Substitutions in a nanobody modelled against a bacterial SinR family protein

The starting design is a 119-residue nanobody that the modelling cannot place reliably on its target, a bacterial SinR family protein. All structures and outcomes described here are computed predictions, not experimental results.

Target sequence: MTVYLVSYDLNTPGQKHQKLLEAIKKYPGWARISESCYAIKTNSTVQAVYDALAAIIDRNDQLYIITVSKPWTGFGPKEVNEWLDSNL

Starting design: EVQLVESGGGLVQPGGSLRLSCAASGFTFSEYDMSWVRQAPGKGLEWVSYISYSGRITNYADSVKGRFTISRDNSKNTLYLQMNSLRAEDTASYYCARFALIGAPYDVWGQGTLVTVSS

Predicted complex (target, then binder):
């Protein structure tokens, strides 16, 4: 499985944001990095992930899917730090 | 030890208002996104509203948009739902739920508080 960072910026969140979160949280592994950024772990390709999530948002929203791996560094909740250590 | 406790439910006439509270304990409330989820009698769960851990992002189901307001006070470890212009179809048990940081969507639920909207 590959780990991707899913970074987004929604101009008018609302129900669209809820649908995006539901789609993100259906991947086999995920962790919340910030209010607009999640890590996901999946066998899907980067393009397949992008296509699935882009269908939920509008053309004036931003969406980036970036492959990530170790090394990493940062500061946040312990369970998220441990998830990154275990999965990247 | 990790707990969510809802309060503020009751019987109200259509067009009325209620304010629900959810008191959190046993965890760092300000790290977690939260939702209100409801269950009408004999129905499945329906997501109502979402608020991010800082309170800056809020989302609503179309059925409640413009009538309900989610908020949180991280200094008091409390989540709120202000419900205005209540309708009979809002009759349900209302649950506050904590988003997990990893893995499962929700990992902690309250016991629920009943809201009955009846003319």

Residues are numbered sequentially along each chain, not by an antibody scheme. Every substitution is in the binder, and each candidate is built on and compared with the best design so far, called the reference.

The first candidate combines T58I in CDR2 with G103D in CDR3; neither original residue has contacts that can be assigned. This variant is predicted to be a far stronger binder than the starting design and becomes the reference. D103 hydrogen-bonds to target W30 through both backbone and side chain, and also to target W83, while I58 makes no lasting contact. The aspartate probably anchors the loop against a target strand, although the two substitutions are not tested separately here.

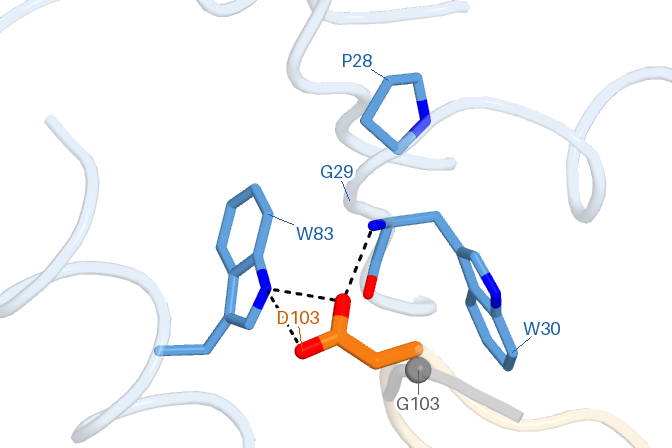
G103D beside target P28, G29, W30 and W83, with the old side chain gray, the new one orange and target residues blue. These views use one predicted model apiece and draw its polar contacts as dashes; some don't hold up in repeat predictions, and the text doesn't count them.

The next candidate carries E31I in CDR1, the reversion I58T, and I102V in CDR3. E31 rests on target P77 and bonds through its backbone to target R32, I58 has no steady partner, and I102 lies against target A31, V80 and W83. When these substitutions are modelled, the complex is stabilized, and all three are kept. The contacts stay the same and do not explain the gain, though isoleucine may suit the nonpolar proline ring better than glutamate does.

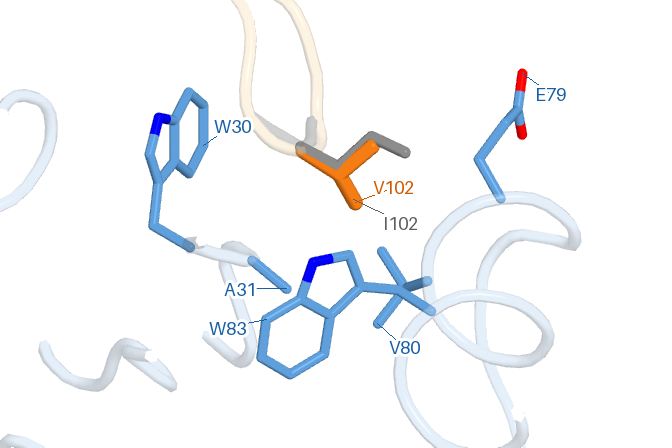
I102V among target W30, A31, E79, V80 and W83.

F99D replaces a CDR3 phenylalanine that only grazes target K25. With it introduced, predicted affinity rises sharply, and this candidate becomes the reference. D99 forms a salt bridge with target K25, which apparently outweighs a new close approach between the like charges of binder D107 and target E79.

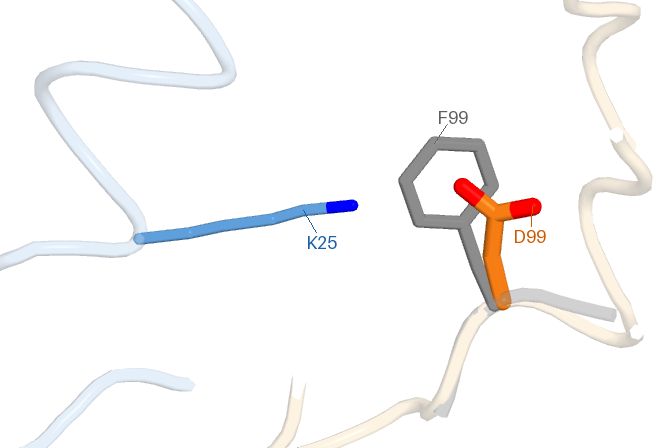
F99D beside target K25.

Y32R, D103Y and A104M come together. Binder Y32 brushes target R32 and E79, D103 bonds to target W30 and W83, and A104 skims target W30. Following these substitutions, predicted binding is greatly reduced. Y103 keeps only a backbone bond to target W30, the other new residues remain peripheral, and binder I31 loses its contacts. Disruption of the aspartate's bonds is a plausible cause, though not an isolated one.

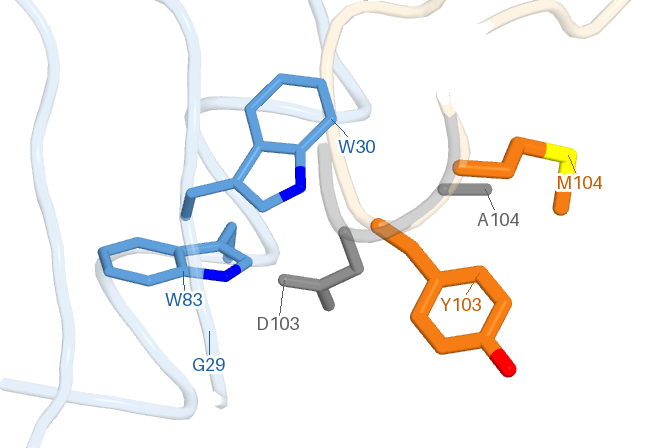
D103Y and A104M near target G29, W30 and W83.

D103S alone changes the residue that bonds to target W30 and W83. The mutant is expected to bind less avidly than the reference. Serine sits against target G29 and W30 and retains bonds to the W30 backbone, but the bond to target W83 disappears, and binder L101 leaves target V80. A short, neutral hydroxyl seems unable to replace the carboxylate.

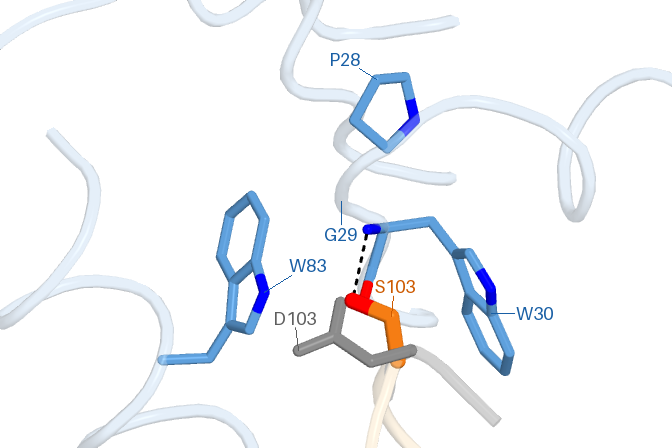
D103S with target P28, G29, W30 and W83.

N59D alters a CDR2 asparagine that hydrogen-bonds to target H17 and Q18. The variant is no different from the reference in predicted binding and is not kept. D59 bonds to the backbone of the same residues and touches target G14, while binder D62 loses its bond to target Q15. The similarly sized side chain appears to trade one set of polar contacts for an equivalent one.

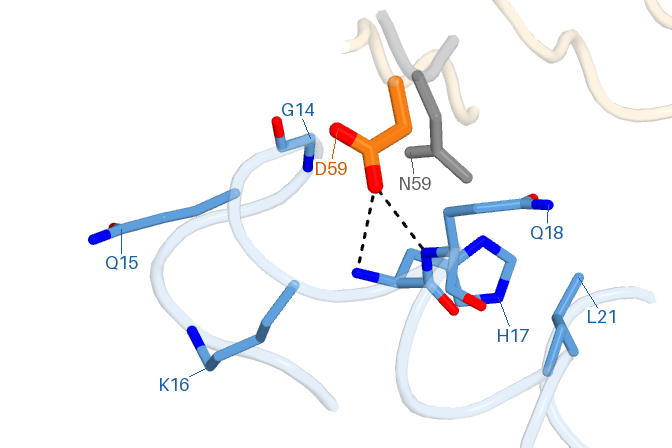
N59D with target G14, Q15, K16, H17, Q18 and L21.

L101E and D103W both fall in CDR3, where L101 pairs with the backbone of target R32 and covers target P77 and V80, and D103 bonds to target W30 and W83. When the pair is modelled, the complex is severely destabilized. The binder no longer has a reliable placement, so no new contacts can be described. A charge on a nonpolar patch and a bulky ring in place of the aspartate could each contribute.

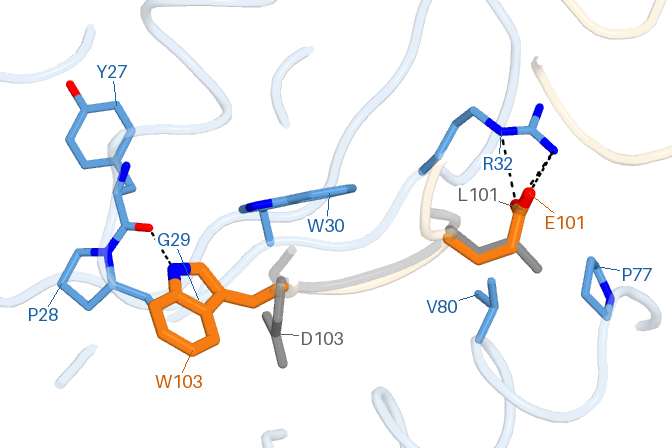
L101E and D103W with target Y27, P28, G29, W30, R32, P77 and V80.

S52N changes a CDR2 serine bonded to target E35, and the accompanying D103Y changes the partner of target W30 and W83. With both introduced, computed affinity falls steeply. N52 still bonds to target E35, but binder S54 loses its backbone bond there. Y103 lies across target P28, G29 and W30 without bonding to W83, suggesting that added surface contact does not repay the lost hydrogen bonds.

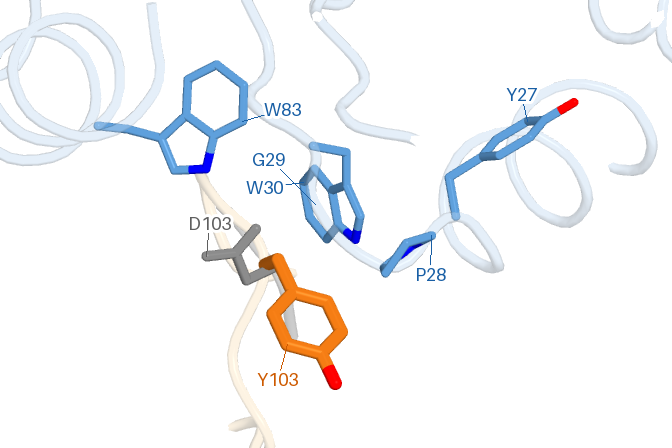
D103Y with target Y27, P28, G29, W30 and W83.

Another candidate pairs D33E with D103Y. In the reference, D33 of CDR1 forms a salt bridge with target R32, and D103 holds target W30 and W83. Following these substitutions, modelled binding is much reduced. E33 preserves the bridge, whereas Y103 touches target W83 without hydrogen-bonding to it, and binder N59 lets go of target Q18. The tyrosine is the likelier cause, but the longer glutamate may also cost something.

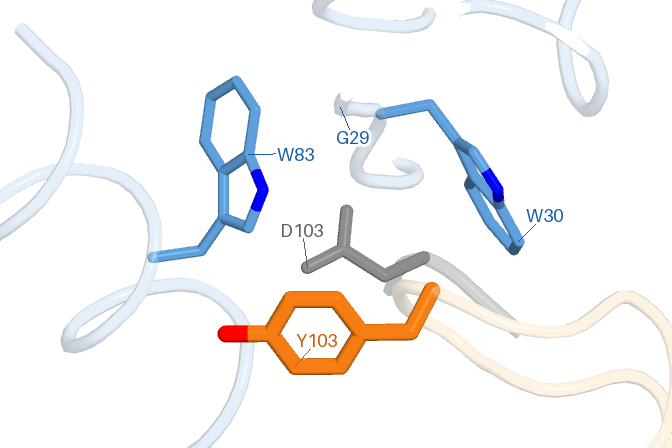
D103Y beside target G29, W30 and W83.

L101F and A104I enlarge the leucine lying on target P77 and V80 and the alanine at the fringe of target W30. The mutant is expected to bind about as the reference does and is not adopted. F101 keeps the backbone pairing and spreads onto target R32 and E79, I104 stays marginal, and binder I31 slips off target P77. The patch seems to accept a larger hydrophobic residue without rewarding it.

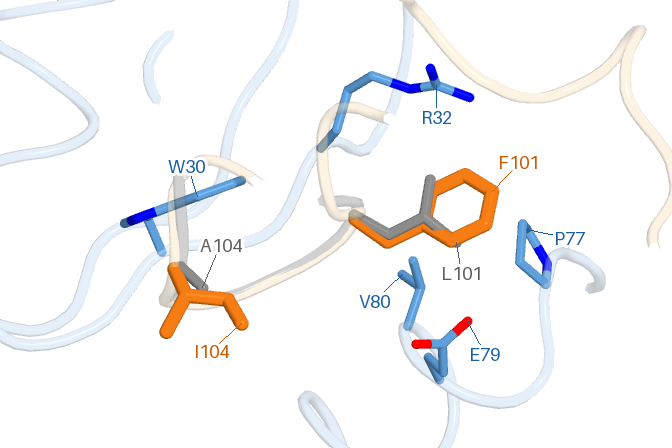
L101F and A104I with target W30, R32, P77, E79 and V80.

D33Y and Y50T replace the charged partner of target R32 and a CDR2 tyrosine resting on target H17 and L21. This variant is a weaker predicted binder than the reference. Y33 leans on target R32 and E35 but cannot form a salt bridge, and the small T50 has no persistent contact. Either loss could account for the result, despite new hydrogen bonds from binder Y53 and A100.

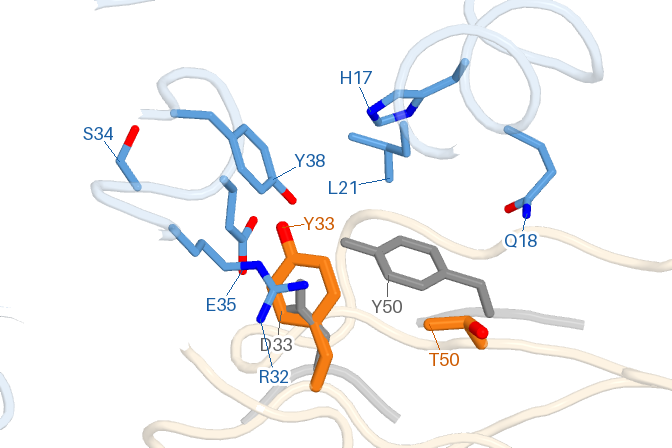
D33Y and Y50T with target H17, Q18, L21, R32, S34, E35 and Y38.

D99E, D103G and A104S change, respectively, the residue bridging to target K25, the one bonded to target W30 and W83, and its lightly engaged neighbour. When they are modelled, the complex is destabilized. E99 maintains the salt bridge and S104 remains peripheral. G103 keeps backbone bonds to target W30, so the missing side-chain bonds are the likely cost.

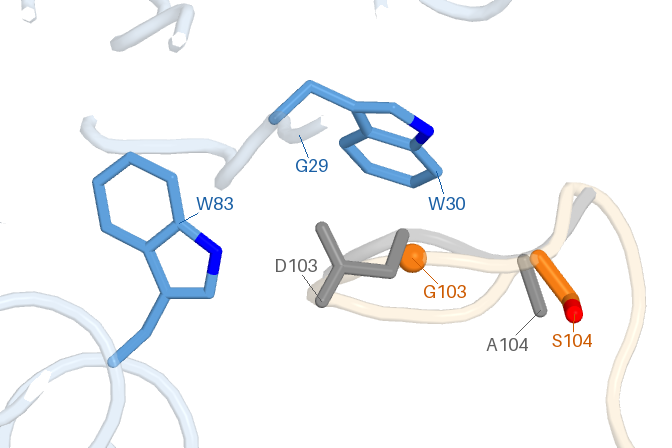
D103G and A104S near target G29, W30 and W83.

Y53M and R56V in CDR2 are combined with A104D. Y53 lies against target R32 and E35, while R56 only just reaches target E35 and A104 target W30. With these introduced, predicted affinity drops sharply. M53 contacts target E35 but not R32, V56 has no steady partner, and D104 remains at the margin. Losing the aromatic ring against the arginine may matter, as may the more negative charge near target E35.

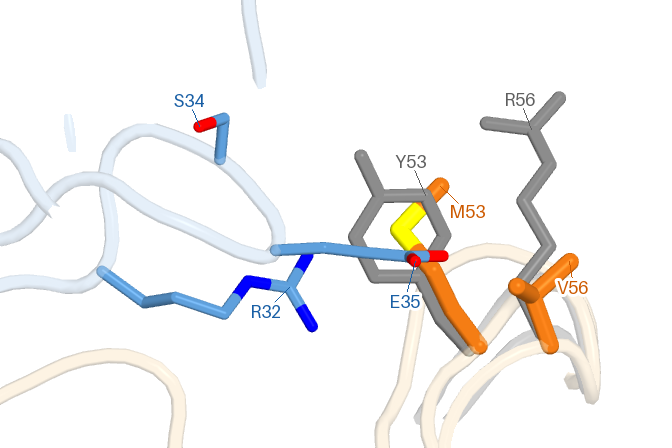
Y53M and R56V with target R32, S34 and E35.

S52F and I57L alter the serine bonded to target E35 and a CDR2 isoleucine touching target H17. Following them, computed binding is strongly reduced. F52 meets target H17 and E35, and L57 meets target P13 and H17. However, the serine's hydrogen bond and the backbone bond from binder S54 to target E35 vanish, and binder Y50 leaves target H17. The phenyl ring probably crowds a site suited to a small polar residue.

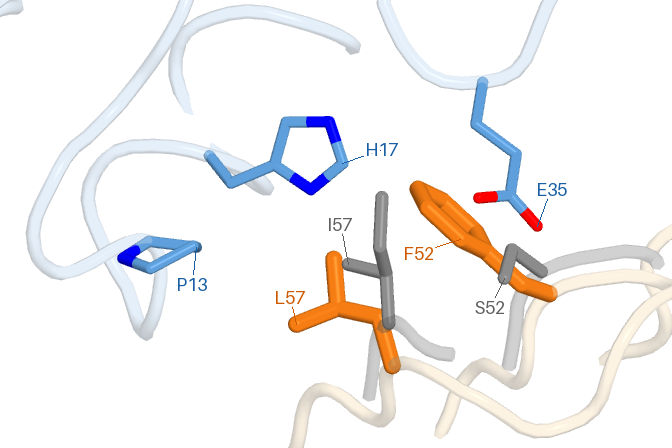
S52F and I57L with target P13, H17 and E35.

I31D, D103G and A104S change the isoleucine on target P77, the aspartate bonded to target W30 and W83, and the adjacent alanine. The mutant is expected to bind less avidly than the reference. D31 retains the backbone bond to target R32 but leaves P77, and G103 bonds only through its backbone. Either loss of side-chain contact might contribute.

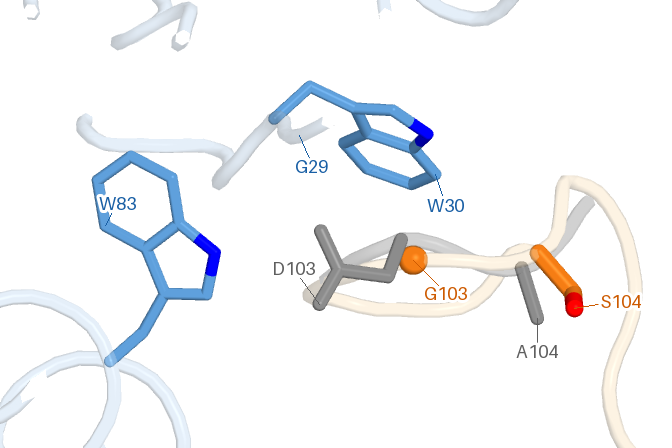
D103G and A104S beside target G29, W30 and W83.

S52F, R56Y and N59V all lie in CDR2, where S52 bonds to target E35, R56 grazes it, and N59 bonds to target H17 and Q18. The variant is predicted to be a far weaker binder than the reference. F52 and V59 touch the target without hydrogen-bonding, and Y56 makes no stable contact. F52 now lies on target H17 and L21, both of which binder Y50 loses, again suggesting crowding.

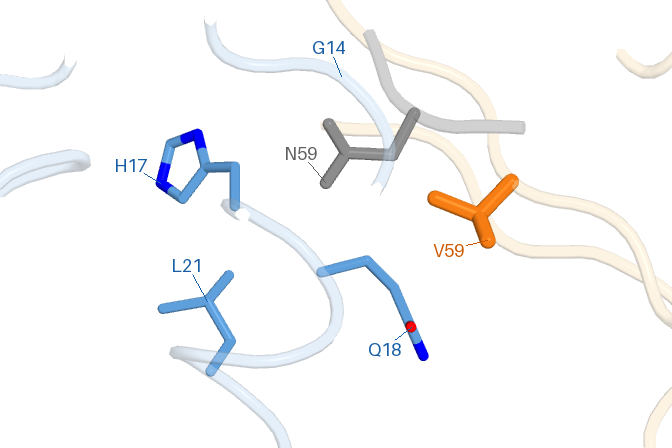
N59V with target G14, H17, Q18 and L21.

D33T alone replaces the aspartate paired with target R32. When it is modelled, the complex is greatly destabilized. Threonine scarcely reaches the arginine, and the contacts of binder N59 shift. The salt bridge thus appears important; the milder loss in the candidate containing D33Y may reflect that ring's compensating contacts.

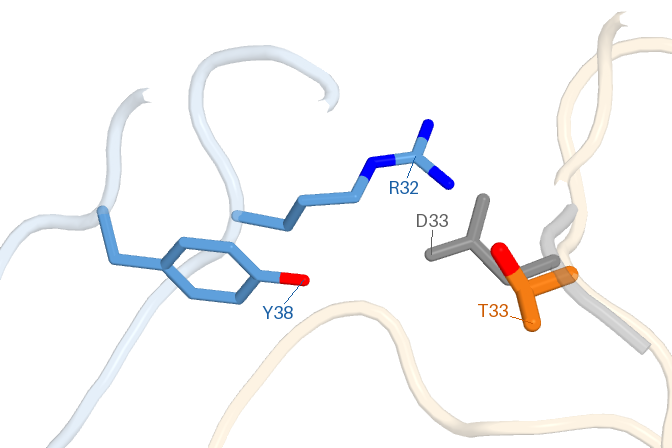
D33T beside target R32 and Y38.

D103G and A104S are now made on their own, at the aspartate bonded to target W30 and W83 and the alanine skimming W30. With them introduced, predicted affinity falls. G103 retains only backbone pairing with target W30, and S104 adds no new contact. This pair suffices for a loss like those seen when D99E or I31D accompanies it, so neither of those can be judged harmful by itself.

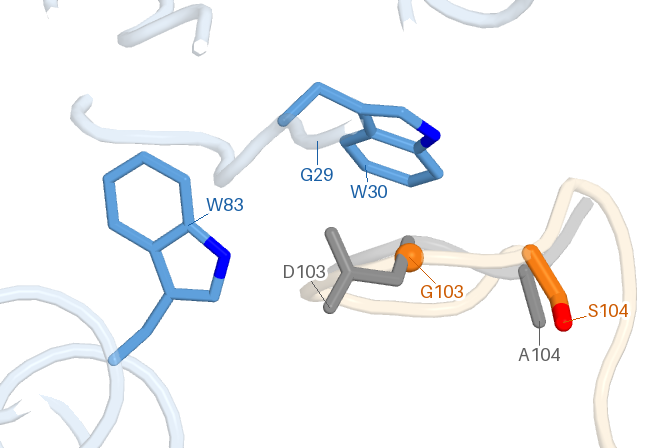
D103G and A104S with target G29, W30 and W83.

V102K replaces the valine set against target A31, V80 and W83. Following it, modelled binding is essentially unaltered, and the reference stays. K102 keeps target A31 and W83 and exchanges V80 for E79, while binder D103 loses a backbone bond to target W30. Lysine's aliphatic stem probably stands in for valine, with its charge tolerated near the glutamate.

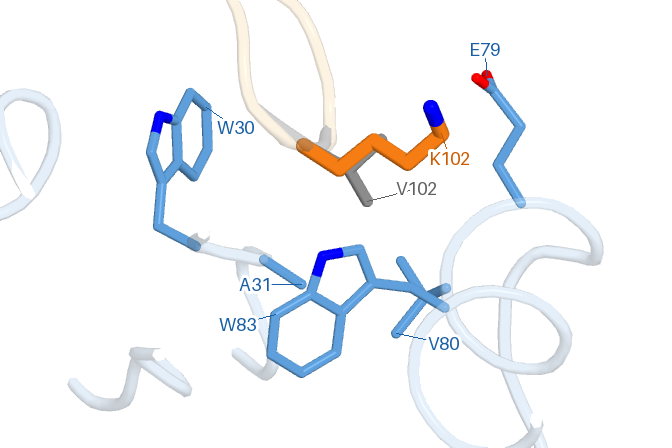
V102K among target W30, A31, E79, V80 and W83.

The best design overall is the third candidate, which differs from the start by E31I, F99D, I102V and G103D. It has a confidently modelled interface and far stronger predicted binding than the starting design.

Final design: EVQLVESGGGLVQPGGSLRLSCAASGFTFSIYDMSWVRQAPGKGLEWVSYISYSGRITNYADSVKGRFTISRDNSKNTLYLQMNSLRAEDTASYYCARDALVDAPYDVWGQGTLVTVSS

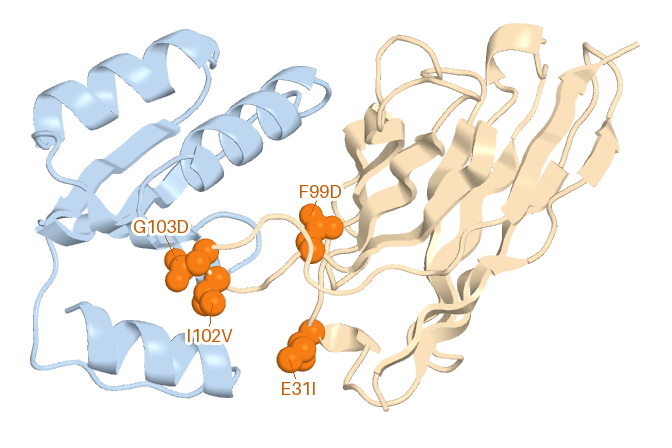
The whole final complex, with the target pale blue, the binder pale orange and the side chains changed by E31I, F99D, I102V and G103D as orange spheres.

Against this target, the predictions favor acidic side chains placed opposite specific partners: binder D33 at target R32, D99 at target K25, and D103 at target W30 and W83. Glutamate preserves the salt bridges at 33 and 99, though it appears only in combinations predicted to bind less well, and every candidate replacing D103 fares worse. CDR3 also pairs its backbone with target W30 and R32, and nonpolar surface at binder positions 101 and 102 covers target A31, P77, V80 and W83. There is some latitude here, with phenylalanine tolerated at 101 and lysine at 102.

In CDR2, the models favor a small hydrogen-bonding residue at 52 facing target E35, and asparagine or aspartate at 59 facing target H17 and Q18. They also favor keeping binder Y50 against target H17 and L21, and Y53 against target R32 and E35, although the evidence for positions 50, 52 and 53 comes from combined substitutions. The changes they disfavor are removing the charge at 33, putting glycine, serine or an aromatic residue at 103, and probably adding bulk at 52 or an acid at 101.